# Fitting a minibinder to a CheW-like domain

The site on this CheW-like domain-containing protein from Pleurocapsales posed a problem of mixed chemistry. Its strands, loops and helices placed greasy side chains beside charged ones, so a binder had to cover nonpolar surface without stranding polar groups away from water. All structures and binding effects described here are computed predictions, not experimental findings.

Target sequence: MQSTEEKFLQFQLEGEELALLPAAIAPEIRLVAAEEILPVPHLPDWVLGIYQWRDEMLWLIDLSYLLGYAPLSWEGKHYAIVVEIEARSLGLVVPKVHGIEEYDWQQLHDPSDELFSPELMPFLQGFFLKNDQEILKLLMAKKIFLACSQKLIE

Starting minibinder, 68 residues: RKFLEDAGLSKEKAVRLAMRLGREFRFKPRFSSLGDDLSITAETFLDELYENHGNSPAFREALEEAAQ

Predicted structure:
């Protein structure tokens, strides 16, 4: 089998770090201003708050901060990646979204604590190498949902 | 809750009202440990607001304005 390629959404975390999520679970991207977010007190700082998404309420998460990078530096509006798993939705706010790229699952490298921080490791499925130089971190959306669930529920 | 039914709000208006009142009262919604609490609805949010702030003039005024 020569093609085990899949489409991934490529985006940027703080610090110009590159990351991926499977495109199939990220059907929508919204442009969000800070004033559109309802902050909720007494939650971790990476919980940005609640956003009106059509006729629904959606939690927005500072994804970089959750993963152990610097908090999002708001400069106008930023993209929220709407991620859906098993009829649950979450908005992951990131500095920039680059677009859809294809990568081969057979080229996915296992993550290593020699390469990645302890804060990031629980969320990594692995990484791809673009042009043998750039690391593209493949995130596990289920782990992101779990971390958010545990902190929002307590 | 009956107050939401009596007001006749669309789902979109209910979300908008919940967002407005959440800001007004700096409200943190409670969620059951038995369910998937990433799923939040305007109905649940407004029920909790009503339990805590339903007698507030600000709550009643916002609800009346949303129902117009």
């Amino acid at each position: 089998m020569q093609s085990t390629e899949e489409k991934f959404l490529q985006f940027q975390l703080e610090g110009e770090e590159l990351a991926l999520l499977p495109a199939a679970i990220a059907p929508e991207i919204r442009l969000v201003a800070a004033e559109e977010i309802l902050p909720v007190p007494h939650l971790p700082d990476w919980v940005l708050g609640i956003y009106q998404w059509r006729d629904e309420m959606l939690w927005l998460i500072d994804l970089s901060y959750l993963l152990g990078y610097a908090p999002l530096s708001w400069e106008g509006k930023h993209y929220a990646i709407v991620v859906e798993i098993e009829a649950r939705s979450l908005g992951l706010v990131v500095p920039k979204v680059h677009g859809i790229e294809e990568y081969d699952w057979q080229q996915l490298h296992d993550p290593s604590d020699e390469l990645f921080s302890p804060e990031l490791m629980p969320f990594l499925q692995g990484f791809f190498l673009k042009n043998d130089q750039e690391i593209l971190k493949l995130l596990m959306a289920k782990k992101i949902f779990l971390a958010c669930s545990q902190k929002l529920i307590e | 809750r009956k107050f939401l039914e009596d007001a006749g709000l669309s789902k979109e208006k209910a979300v908008r009202l919940a967002m407005r009142l959440g800001r007004e009262f700096r409200f943190k919604p409670r969620f059951s440990s038995l369910g998937d609490d990433l799923s939040i609805t305007a109905e649940t949010f407004l029920d909790e607001l009503y339990e805590n702030h339903g007698n507030s003039p600000a709550f009643r005024e916002a609800l009346e304005e949303a129902a117009q």

Each candidate carried mutations in the binder and was compared with the current lead, initially the starting design.

## Candidate 1

Leucine in place of Val15, asparagine in place of Ala18 and tyrosine in place of Met19 were strongly disfavored by the calculation. All three original residues, on the binder's second helix, had met the target's stretch from Ile50 to Met57. No reliable pose remained. Each replacement was larger, suggesting crowding, though none could be blamed individually.

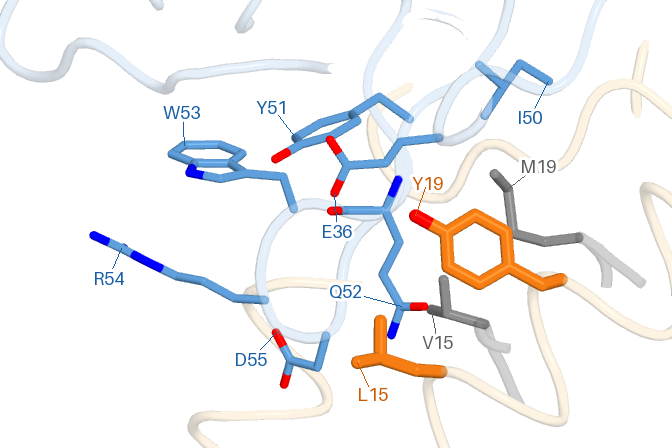
Leucine at 15 and tyrosine at 19, overlaid on the earlier pose near target Ile50, Tyr51, Gln52 and Asp55, with old side chains gray, new ones orange and target residues blue. Dashes in these pictures mark polar contacts in a single prediction; a bond that most other predictions lack is treated as absent in the text.

## Candidate 2

With leucine in place of Glu12, the design came out far behind in the prediction. This second-helix residue had made a backbone hydrogen bond to target Gln52, and the mutant had no dependable placement. Leucine may have suited the polar surroundings poorly, but the contact alone did not explain so large a loss.

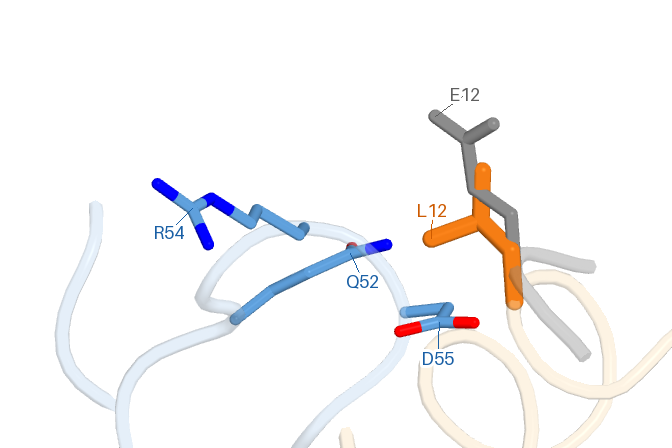
Leucine at 12, overlaid on the earlier pose beside target Gln52, Arg54 and Asp55.

## Candidate 3

Threonine in place of Val15, arginine in place of Met19 and proline in place of Ala42 were together predicted to be very harmful. The binding arrangement became uncertain. Val15 and Met19 had covered target Met57 and Ile50, respectively, while Ala42 had grazed Met57 from the third helix. Added polarity or a proline-distorted helix could have been responsible.

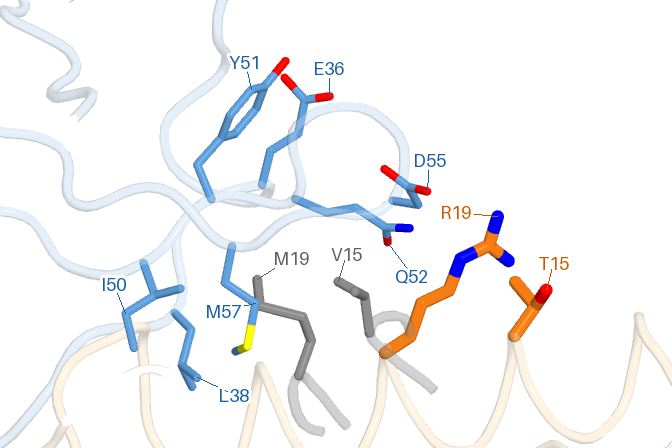
Threonine at 15 and arginine at 19, overlaid on the earlier pose near target Leu38, Ile50, Gln52 and Met57.

## Candidate 4

Tyrosine in place of Phe27 was predicted to be harmless, with no clear gain. This loop phenylalanine had only brushed target Val40 and Pro41, and tyrosine made no lasting contact, so the added hydroxyl apparently had little to disturb. The mutation was not kept.

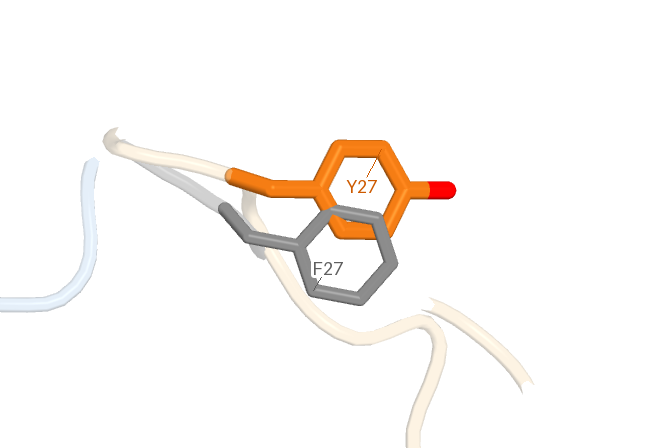
Tyrosine at 27, with no target residue near enough to draw.

## Candidate 5

Tyrosine in place of Phe27, serine in place of Asp37 and valine in place of Phe45 came out ahead in the prediction. Tyr27 now lay against target Ile50, and Ser37, at a previously unengaged loop position, made a backbone hydrogen bond to target Trp59. In the third helix, Phe45 had touched both target Ile50 and Met57, whereas valine kept only Met57.

The smaller valine may have made room for tyrosine at Ile50. Since tyrosine alone had changed little, the gain seemed to need at least one of the other mutations. All three were carried into the new lead.

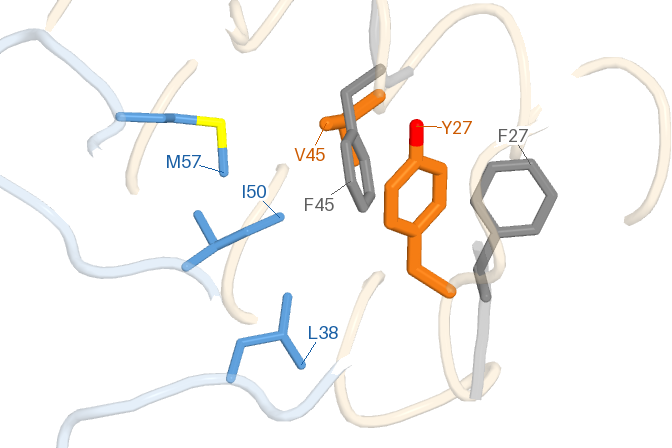
Tyrosine at 27 and valine at 45, with target Leu38, Ile50 and Met57.

## Candidate 6

Aspartate in place of Glu12 left the prediction essentially unchanged. In the current lead, the glutamate rested against target Asp55; aspartate instead hydrogen-bonded to target Gln52. A shorter acid seemed equally at home on this polar edge, and the lead kept Glu12.

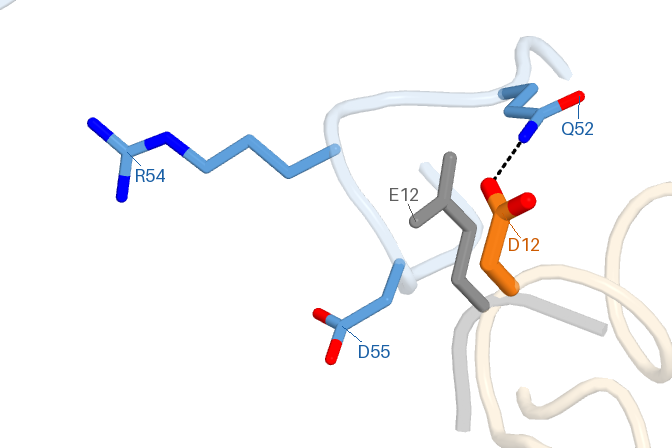
Aspartate at 12 beside target Gln52, Arg54 and Asp55.

## Candidate 7

The calculation heavily disfavored lysine in place of Val15. Valine had nestled among target Gln52, Asp55, Glu56 and Met57, and lysine left no trustworthy pose. The nearby acids might have seemed to invite a positive charge, but the position probably needed a compact nonpolar group, consistent with both earlier candidates that altered it.

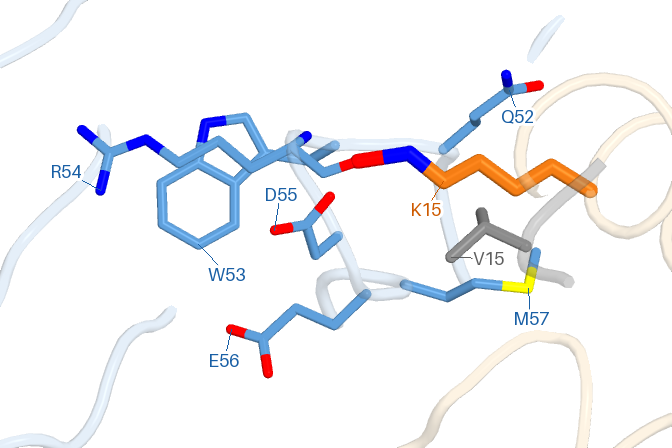
Lysine at 15 near target Gln52, Asp55, Glu56 and Met57.

## Candidate 8

Isoleucine in place of Ala18 was predicted to be severely harmful. Alanine's methyl group had sat against target Met57, and the mutant could not be placed with confidence. Both residues were nonpolar, so bulk or branching was the likelier problem where the helix approached the target closely.

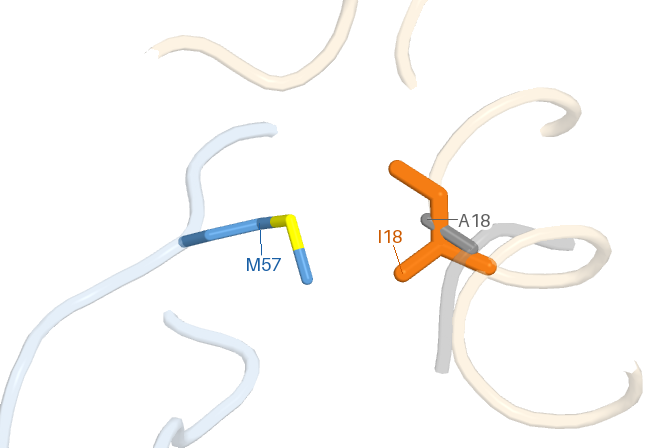
Isoleucine at 18, overlaid on the earlier pose next to target Met57.

## Candidate 9

Isoleucine in place of Ala18, methionine in place of Tyr27 and lysine in place of Ser33 came out far behind in the prediction, without a credible pose. The original residues had met target Met57, Ile50 and, faintly, Leu152, respectively. Isoleucine had caused a large loss by itself, so little could be learned about the two loop mutations.

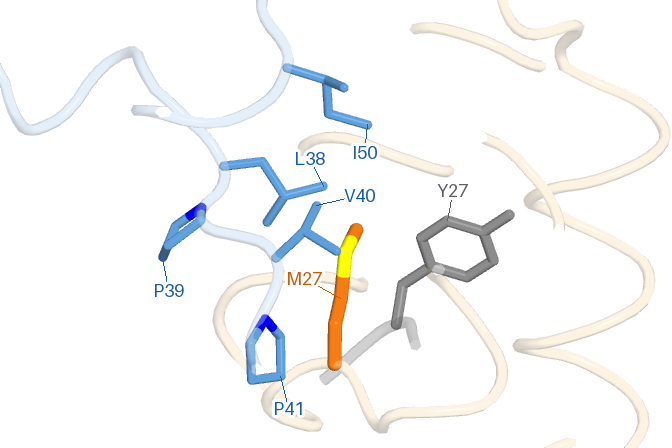
Methionine at 27 near target Leu38, Val40, Pro41 and Ile50.

## Candidate 10

Methionine in place of Arg23 was disfavored by the calculation. From the second helix, arginine had hydrogen-bonded to the backbone of target Glu35 and Ile37 while lying against target Leu38. Methionine preserved that packing but had no side-chain donor, which pointed to the hydrogen bonds as arginine's useful extra contribution.

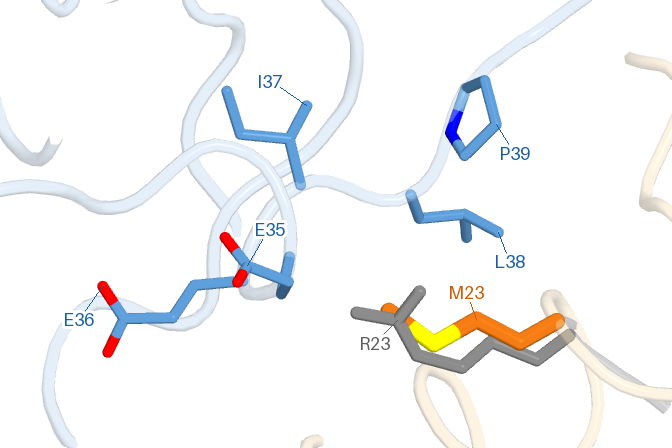
Methionine at 23 beside target Glu35, Ile37 and Leu38.

## Candidate 11

A large predicted penalty followed arginine in place of Gly22, asparagine in place of Arg23 and tyrosine in place of Leu34. No convincing pose survived. Gly22 had skimmed target Leu38, Arg23 had bonded to the neighboring backbone, and the loop residue Leu34 had leaned on target Trp59. Crowding at 22 or 34 and shortened reach at 23 were all plausible causes.

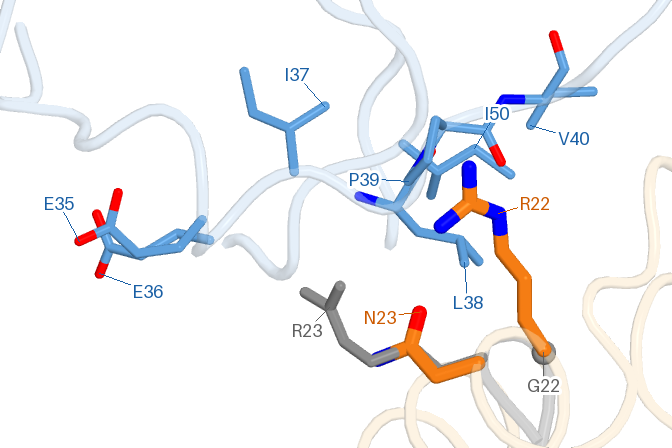
Arginine at 22 and asparagine at 23, overlaid on the earlier pose near target Glu35, Ile37 and Leu38.

## Candidate 12

Asparagine in place of Glu12, asparagine in place of Leu34 and tyrosine in place of Leu38 came out behind in the prediction. Asn12 hydrogen-bonded to target Asp55, which glutamate had only touched. In the loop, Tyr38 gained hydrogen bonds to target Arg88 and, through backbone, Trp59. It retained target Phe145 and Ser149 but gave up Leu90, while Asn34 lost leucine's contact with target Trp59. The new hydrogen bonds apparently did not repay the lost nonpolar packing.

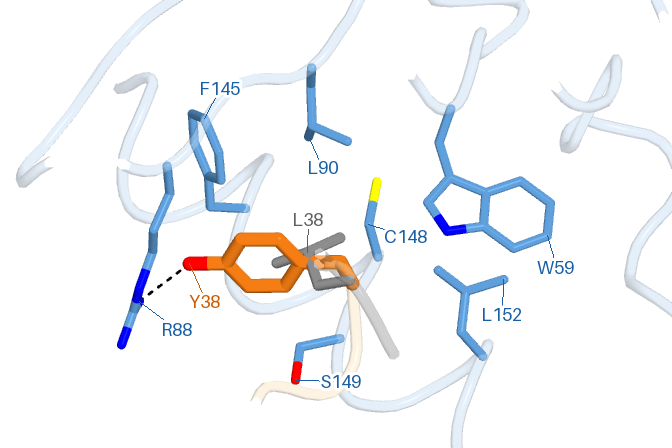
Tyrosine at 38 among target Trp59, Arg88, Leu90, Phe145 and Ser149.

## Candidate 13

Histidine in place of Lys28 was neutral in the prediction. Like lysine, it lay along target Pro41 and His42, and it added a hydrogen bond to the Pro41 backbone. That bond between loops may simply have replaced one to water. Lys28 stayed.

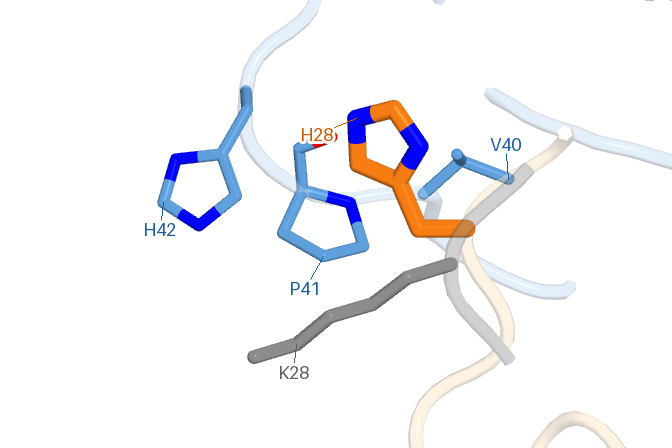
Histidine at 28 beside target Val40, Pro41 and His42.

## Candidate 14

Asparagine in place of Ala42 was strongly disfavored by the calculation, leaving the pose unresolved. Alanine's light touch on target Met57 did not account for this. The position may have lacked room for an amide, or the third helix may have depended on alanine; either reading also fitted the earlier proline-containing candidate.

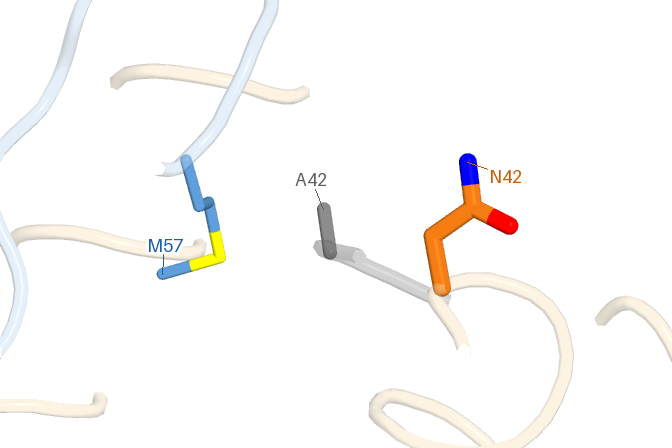
Asparagine at 42, overlaid on the earlier pose near target Met57.

## Candidate 15

Threonine in place of Ser32 was predicted to be helpful. Serine had grazed target Leu152, whereas threonine lightly met target His42, Leu43 and Pro44. Elsewhere, binder Asp36 gained a backbone hydrogen bond to target Arg88. With such faint direct contacts, the branched side chain may have acted by settling the loop's shape. This candidate became the current lead.

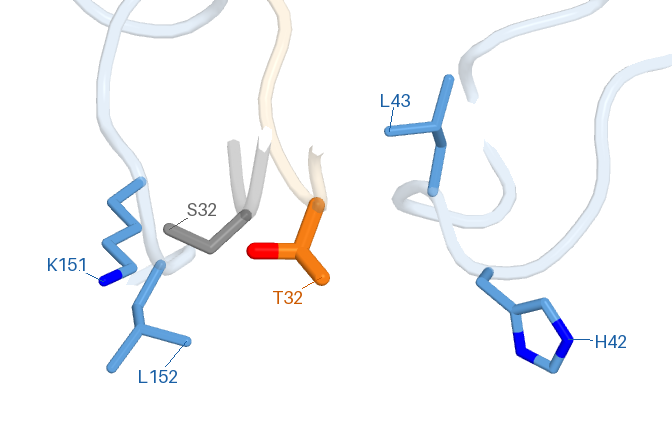
Threonine at 32 near target His42, Leu43, Lys151 and Leu152.

## Candidate 16

With tyrosine in place of Asp36, the design fell behind in the prediction. The backbone hydrogen bond to target Arg88 disappeared, and the ring only skirted Arg88 and Ser149. Binder Phe31 also left target Trp59. Although binder Leu34 and Ile40 found new contacts, the loop seemed to have shifted into a poorer fit.

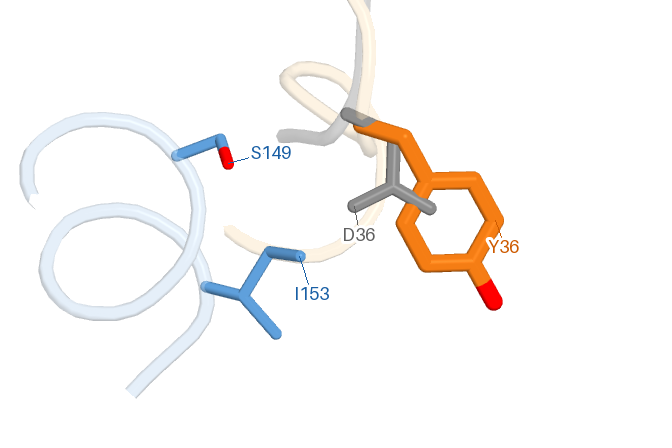
Tyrosine at 36 near target Ser149 and Ile153.

## Candidate 17

Glutamine in place of Lys11, methionine in place of Glu12 and serine in place of Leu38 were predicted to be very harmful. Both helix positions still touched target Asp55, and Met12 also reached target Arg54. Serine, however, abandoned leucine's contacts with target Leu90, Phe145, Cys148 and Ser149, and binder Asp36 lost its bond to target Arg88. Uncovering that largely nonpolar patch was a likely cause, though the two lost charges could also have mattered.

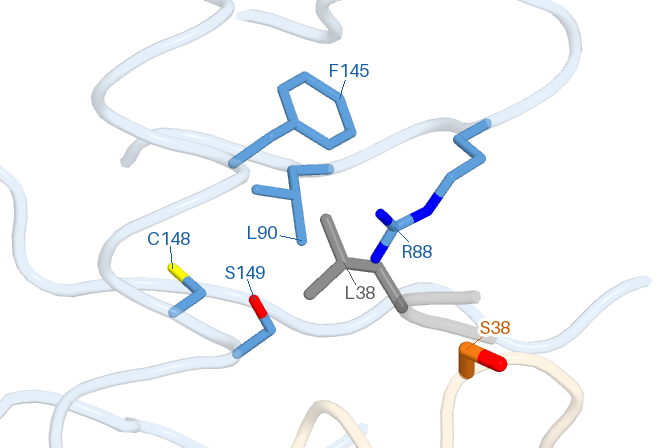
Serine at 38 near target Arg88, Leu90, Phe145, Cys148 and Ser149.

## Candidate 18

Aspartate in place of Glu12, now on the lead containing Thr32, was again predicted to be harmless. Glutamate's contact with target Asp55 gave way to glancing contacts with target Gln52, Arg54 and Asp55. Acidic character seemed to matter more than any exact contact, and Glu12 was retained.

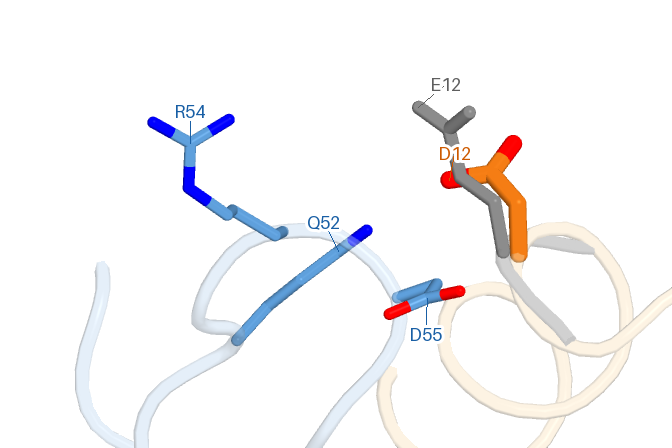
Aspartate at 12 near target Gln52, Arg54 and Asp55.

## Candidate 19

Lysine in place of Arg60 made no appreciable difference to the calculation. Neither residue engaged the target steadily from the fourth helix, and the positive charge was conserved. The lead was unchanged.

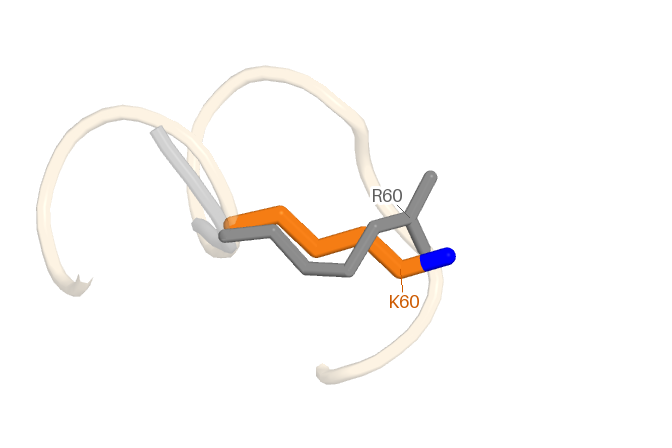
Lysine at 60, with no target residue near enough to draw.

## What the predictions favored

Candidate 15 was the best overall, carrying Tyr27, Thr32, Ser37 and Val45. It came out far ahead of the starting design in the prediction, with a confidently modelled interface.

Final sequence: RKFLEDAGLSKEKAVRLAMRLGREFRYKPRFTSLGDSLSITAETVLDELYENHGNSPAFREALEEAAQ

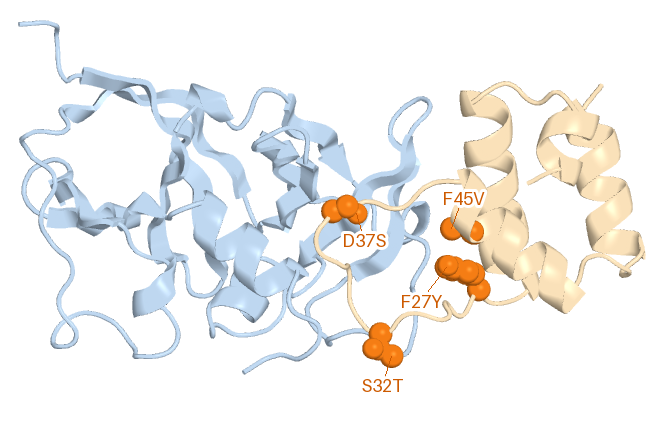
The final complex, with the target pale blue, the binder pale orange and side chains differing from the start as orange spheres.

The predictions favored nonpolar coverage of the target's central strands. Compact Val15 and Ala18 met target Met57, joined by binder Met19, Ile40 and Val45, while Tyr27 lay on target Ile50. In the binder's loop, Phe31 and Leu34 covered target Trp59, and Leu38 occupied the patch around target Leu90 and Phe145, although the mutations at 34 and 38 were tested only in combinations.

At the edges, the calculation preferred a long hydrogen-bond donor at binder position 23, an acid at 12, threonine at 32 and aspartate over tyrosine at 36. It disfavored a long charged side chain at 15, added bulk at 18 or 42, and, more tentatively, trading nonpolar packing for extra hydrogen bonds.